Student: The target is the CopG protein from Gammaproteobacteria, with this sequence: MKLQTTLGLTALVIGVFAIGYRLQAVGFGDEASTPASVAEGPAMTVFKSPTCSCCARWVDDAKNAGFDLTVKNTNDMNRIKAEYGVPQTMMSCHTAVVDGVVIEGHVPMEDIRAYLTNGTYPLGDRTIGIAVPGMPQGSPGMETGRQDNFEVVAFAPRGHTKVLKRYEF

The starting binder is: GFEEELKKLAKELLEAAKDPKKREAAKELLKKTEELMEKYGDILSKDDRERLESFIDYQVKNGDFKESAEAFEINANYLLSKAKQ

Computed backbone of the complex, before any changes:
């Protein structure tokens, strides 16, 4: 009887712990909002040189904005840009891809989300993606203390482009 | 011409990034950049010249010369392509 009573109390403690674990599993649903939010954010692949620190800061911005990042370091960024159809006039230090949309360079996260959310085709169905050409100081990942003007530009095959937004300071 | 000289300067900046005495190489490259901008002052706007010069100066002062060299080349190629339009 003592052993069965001890087993009954142990079962009650286990039951309370299991209830607490189930409440933590419900709270895991709340905590899983953290891992589930990270796991269910749009997938983004970023190609960059291994030593690009401004690229890495931009990647951190993308993670904080809810994108699910895969980073692929390469020493042949020119091949990547050719593969994804980035024209020479639009080139920056890194190239990213989200849902088949090419994101070239230090594009602000709000502009990426606006572009993806609105389903826009600024150059028709042939629009490849958007860019911030060059490496303007003060763009995301390029916070050097100087603030350059820069543009968010849509691009398509054969060098067709359209300015979507101007950042002027 | 200017485009060829600017691309040559970008290449020299990338080679100087391998130099263990980065400060000496950076001073020479800043001087060559200023001389090039003075020689061809009408091709780029004053602001675009200042963008290129300030970028080298900032990165040299803050110790990341290789990243500065890469950024210079990217920005120079963009500004040249814009100026041709």

Tutor: All structures and binding effects here are computed predictions, not measurements.

Student: What does Y58->H + A71->E + Q85->V do to the binder?

Tutor: It is predicted to diminish binding. In the starting design, Y58 rests on the target's T144 and A71 on its M135, while Q85 only grazes its T89. The mutant cannot be placed reliably, so its contacts are unknown. A charged glutamate may suit the greasy methionine poorly.

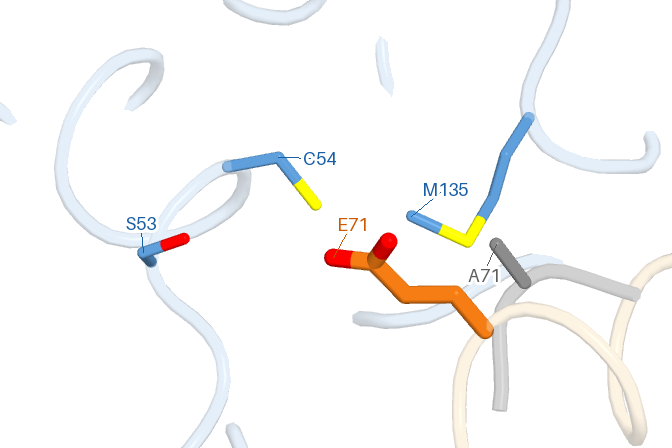
A71->E beside the target's S53, C54 and M135, with the old side chain gray, the new one orange and target residues blue. Dashes in these pictures mark polar contacts in a single prediction; the text follows the consensus of the predictions, so the two can differ.

Student: What about S54->E + K66->M + E67->D?

Tutor: Predicted binding diminishes, again without a dependable pose. The binder's S54 normally hydrogen-bonds to the target's Q137 and R146, and E67 to its S53, while K66 just brushes its T51. Longer glutamate and shorter aspartate could each misalign those bonds.

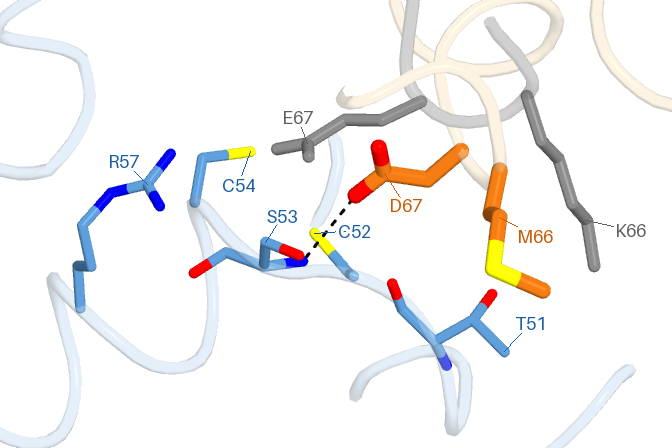
E67->D and K66->M near the target's T51, C52, S53, C54 and R57.

Student: And R51->G + S54->V + Y78->M?

Tutor: That is predicted to diminish binding greatly, and the fit is uncertain. Glycine cannot keep R51's salt bridge to the target's D148, and valine lacks S54's hydroxyl. Methionine also replaces the ring lying against the target's P133 and G134. Any of these could matter.

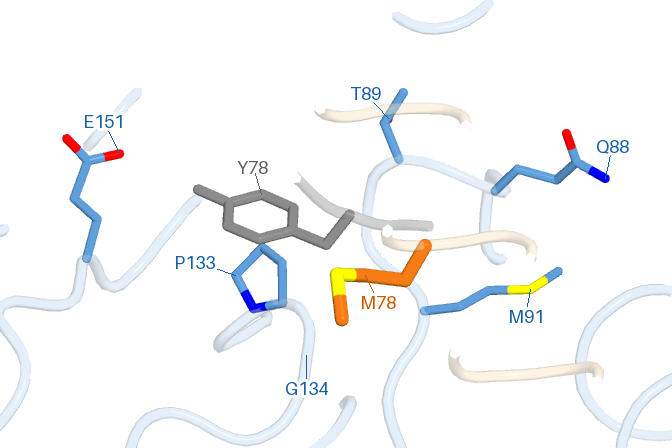
Y78->M near the target's T89, P133 and G134.

Student: How does F55->L + A71->L + Y78->S fare?

Tutor: It is expected to diminish binding. The binder gives up two rings, F55 against the target's Q137 and M142, and Y78 against its P133 and G134, while adding bulk beside its M135. Lost packing is plausible, but no clear pose emerges to confirm it.

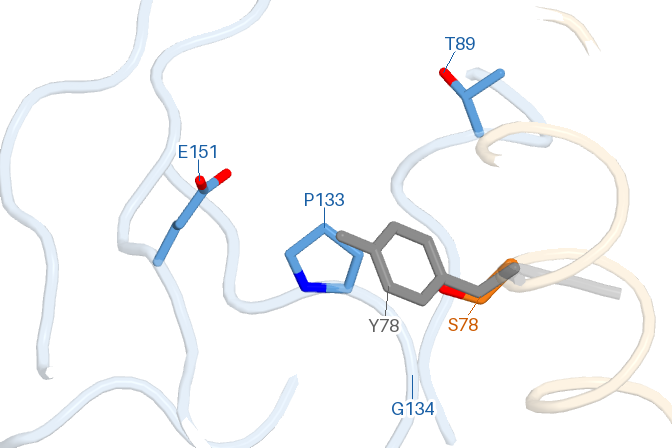
Y78->S near the target's T89, P133, G134 and E151.

Student: What happens with L13->I + E50->G + N62->F?

Tutor: This mutant is predicted to boost binding greatly and becomes the baseline. E50 hardly reached the target's R146, whereas G50 bonds through its backbone to the target's Q137, perhaps because glycine allows a closer approach. N62 had no lasting contact, but F62 leans on the target's R57. Position 13 stays off the interface.

The binder also shifts: K46 bonds to the backbone of the target's F169 and D47 engages its N149, while S54's bond and F55's packing with its Q137 go. The substitutions arrive together, so none gets sole credit.

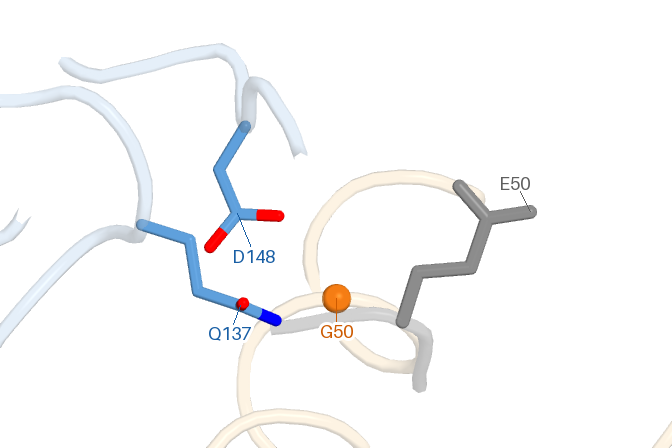
E50->G near the target's Q137 and D148, with the old binder laid onto the mutant's pose.

Student: What does D47->I + R51->P + E67->R do from there?

Tutor: Predicted binding diminishes sharply, with no trustworthy placement. In the baseline, D47 and R51 hydrogen-bond to the target's N149, and E67 to its S53. Isoleucine's side chain cannot make such bonds, proline tends to break helices, and arginine reverses the charge at 67.

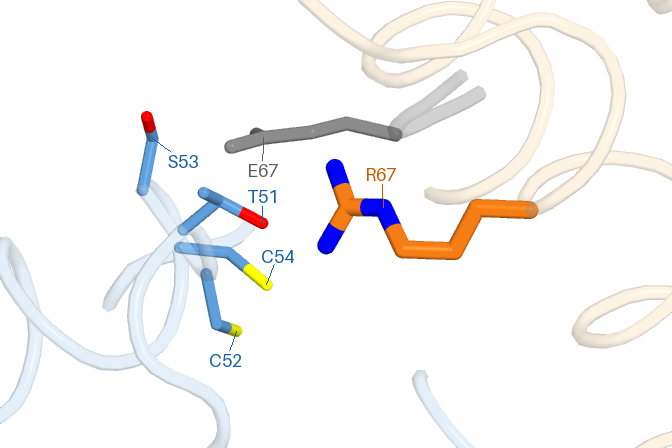
E67->R near the target's T51, C52, S53 and C54, laid onto the baseline's pose.

Student: How about R51->L + N75->T + Y78->N?

Tutor: A large drop in binding is predicted, and the pose is unresolved. Leucine might still cover the target's P136, but cannot copy R51's bond to the backbone of its N149. Threonine may fall short of the target's M135 backbone, which N75 bonds to, and asparagine offers its P133 no ring.

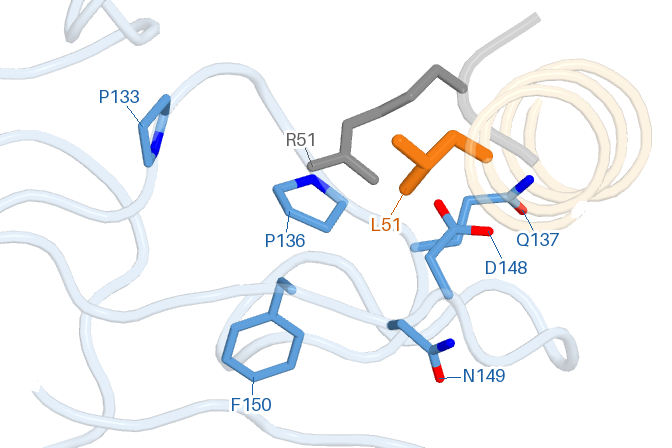
R51->L near the target's P136, D148 and N149, laid onto the baseline's pose.

Student: And R51->S alone?

Tutor: It is predicted to diminish binding greatly. Arginine lies against the target's P136 and reaches the backbone of its N149. Serine instead bonds to the target's D148 and, by its backbone, to Q137. The binder shifts and gains other contacts, but K46 and D47 lose the target's F169 and N149. Arginine's reach seems to hold this end in place.

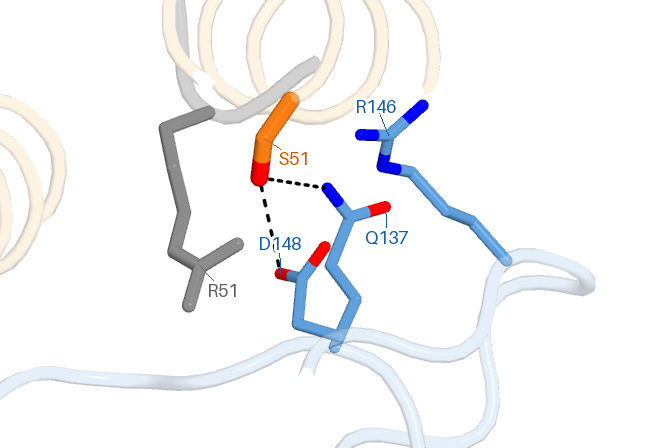
R51->S near the target's Q137, R146 and D148, with the old binder laid onto the mutant's pose.

Student: What comes of S54->N + D57->I + Y58->M?

Tutor: The prediction is greatly diminished binding. N54 adds a bond to the target's M135 backbone. However, I57 trades D57's bond to the target's Q137 and salt bridge to its R146 for packing on its T144 and R146. Y58 spanned the target's C54, M142 and T144 and bonded to its R57, while M58 keeps only M142. That lost coverage may be costly.

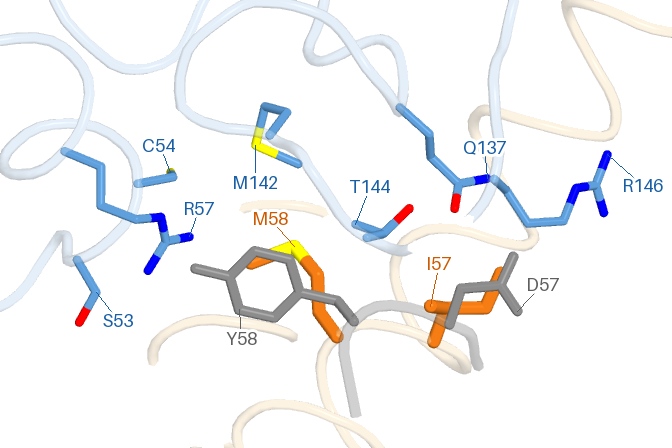
Y58->M and D57->I near the target's C54, R57, Q137, M142, T144 and R146.

Student: What about K46->L + K61->F + E67->D?

Tutor: Binding is predicted to diminish steeply. L46 loses lysine's bond to the target's F169 backbone. D67 still bonds to the target's S53, but misses that residue's backbone and C52, probably because it is shorter. F61 adds the target's E143 to lysine's contact with T144, apparently without compensating.

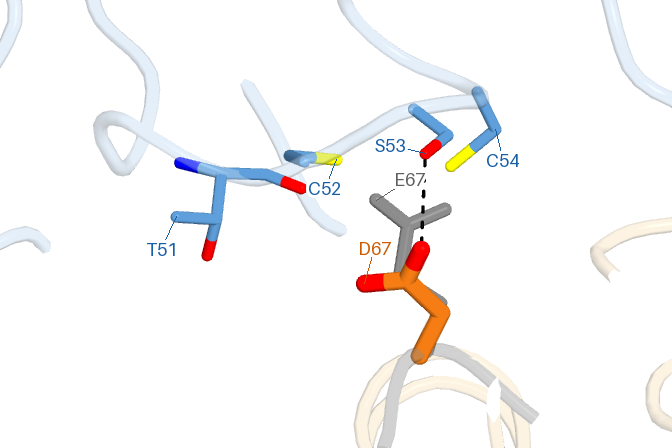
E67->D near the target's T51, C52, S53 and C54.

Student: And G50->E + D57->L + F62->N?

Tutor: Together they are predicted to diminish binding. The backbone bond from 50 to the target's Q137 disappears, and neither L57 nor N62 holds a contact. The binder shifts, regaining starting contacts such as R51's salt bridge to the target's D148, but releasing its N149 and F169.

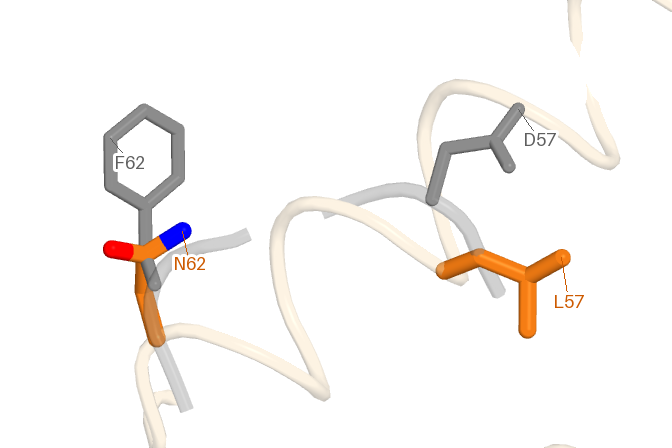
D57->L and F62->N, with the old binder laid onto the mutant's pose and no target residue close enough to draw.

Student: What does A10->V do?

Tutor: It is predicted to boost binding, and joins the baseline. Neither residue at this first-helix position keeps contact with the target, and Y78 even loses the target's G134. The contacts do not explain the gain, though valine might firm up the binder's own packing.

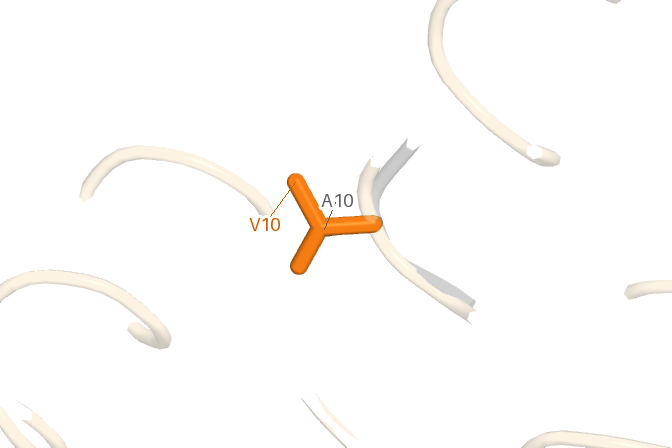
A10->V, with no target residue close enough to draw.

Student: How does D47->S + Y58->T + E67->V fare?

Tutor: Its predicted binding is much diminished. S47 stays on the target's N149, now bonding to the backbone. But T58 loses the bond to the target's R57 and scarcely reaches its M142 and T144, and V67 loses both bonds to its S53. These side chains look too short for their partners.

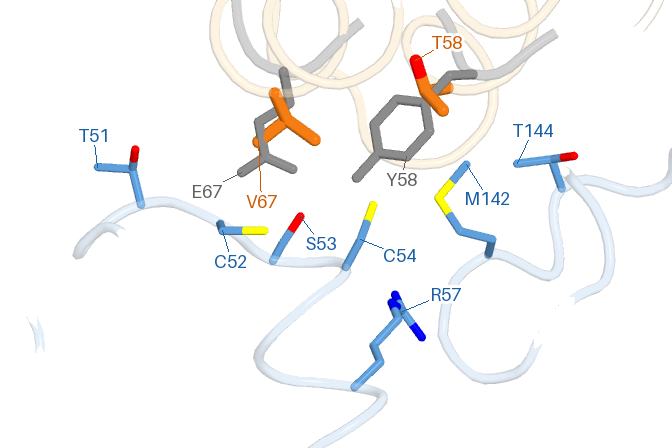
Y58->T and E67->V near the target's S53, C54, R57, M142 and T144.

Student: What about E38->K + G50->E + D57->L?

Tutor: They are predicted to diminish binding substantially. Position 38 is off the interface. E50 loses glycine's bond to the target's Q137 and brings negative charge near its D148, which probably repels it. L57 swaps aspartate's polar contacts for packing against the target's R146. The binder's E53 also loses its salt bridge to R146, and F62 leaves the target's R57.

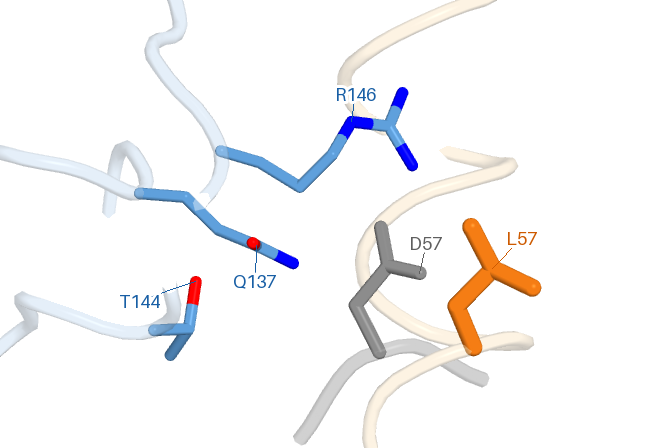
D57->L near the target's Q137, T144 and R146.

Student: And G50->E + D57->L + A71->Y?

Tutor: Again, predicted binding diminishes greatly. Y71 keeps alanine's contact with the target's M135 and adds packing and a bond to its C54 backbone. Yet E50 still sits near the target's D148, and L57 only packs against its R146. That shared pair is the likelier problem, leaving tyrosine's own effect unknown.

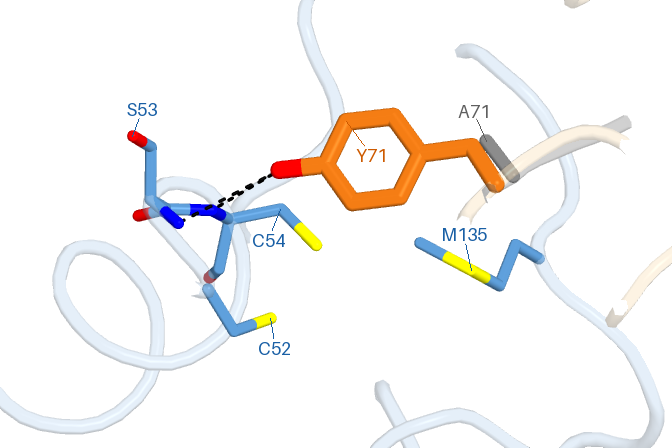
A71->Y near the target's C52, S53, C54 and M135.

Student: What does F62->N do by itself?

Tutor: It is predicted to diminish binding. Phenylalanine rests against the target's R57, which asparagine only skims. Aromatic rings pair well with arginine, and this isolated reversal suggests that F62 supplied part of the earlier gain.

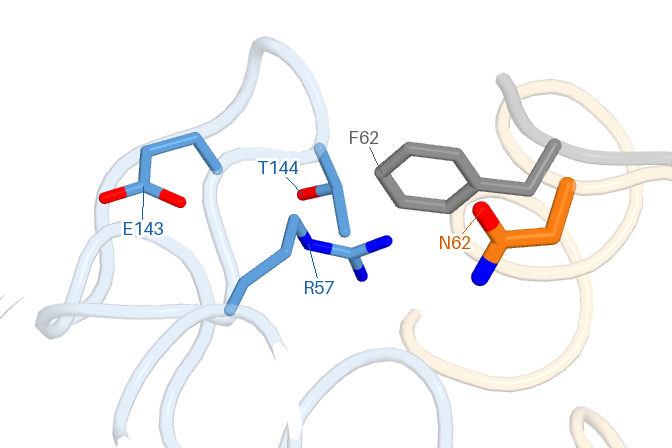
F62->N near the target's R57, E143 and T144.

Student: How about A25->K + L30->K + D57->F?

Tutor: This mutant is predicted to boost binding and becomes the baseline. Positions 25 and 30, in the second helix, make no lasting target contact. F57 gives up aspartate's contacts with the target's Q137 and its salt bridge to R146, packing against that arginine instead, while F62 gains the target's E143. A ring may suit R146 well, though the lysines could contribute indirectly.

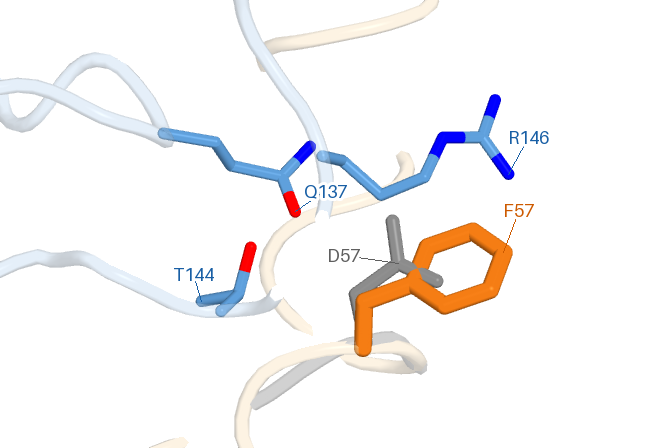
D57->F near the target's Q137, T144 and R146.

Student: Which design is best overall?

Tutor: That one, carrying A10->V + L13->I + A25->K + L30->K + E50->G + D57->F + N62->F. It has a confidently modelled interface and is predicted to bind far better than the start: GFEEELKKLVKEILEAAKDPKKREKAKELKKKTEELMEKYGDILSKDDRGRLESFIFYQVKFGDFKESAEAFEINANYLLSKAKQ

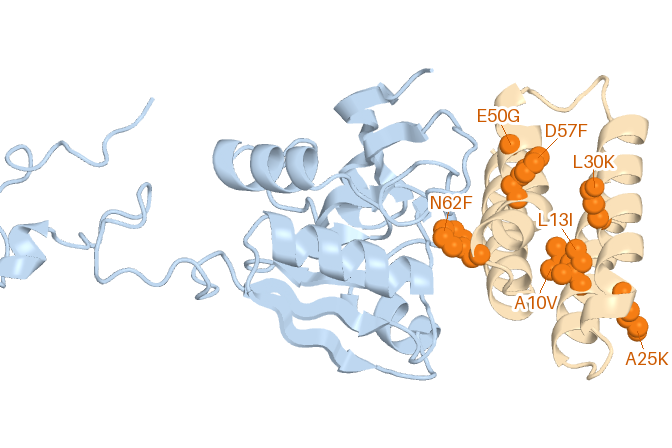
The final complex, with the target pale blue, the binder pale orange and side chains that differ from the start as orange spheres.

Student: So what does this target want from a binder?

Tutor: The predictions favor an interface carried by the third and fourth helices. In the third, they favor long, positive R51 reaching the target's P136, D148 and N149, with polar D47 also on N149. Tiny G50 and small S54 meet the target's Q137, and acidic E53 pairs with its R146. Rings cover the neighboring surface: F57 on the target's R146, Y58 across its C54, R57, M142 and T144, and F62 on its R57 and E143.

In the fourth helix, they favor E67, long enough to bond twice to the target's S53. A71, nonpolar I74 and hydrogen-bonding N75 gather around the target's M135, and aromatic Y78 covers its P133.

They disfavor shortening R51 or removing the ring at 62, each tested alone. Less certainly, because those substitutions come in groups, they disfavor an acid at 50 near the target's D148, smaller side chains at 58 and 78, and replacing E67.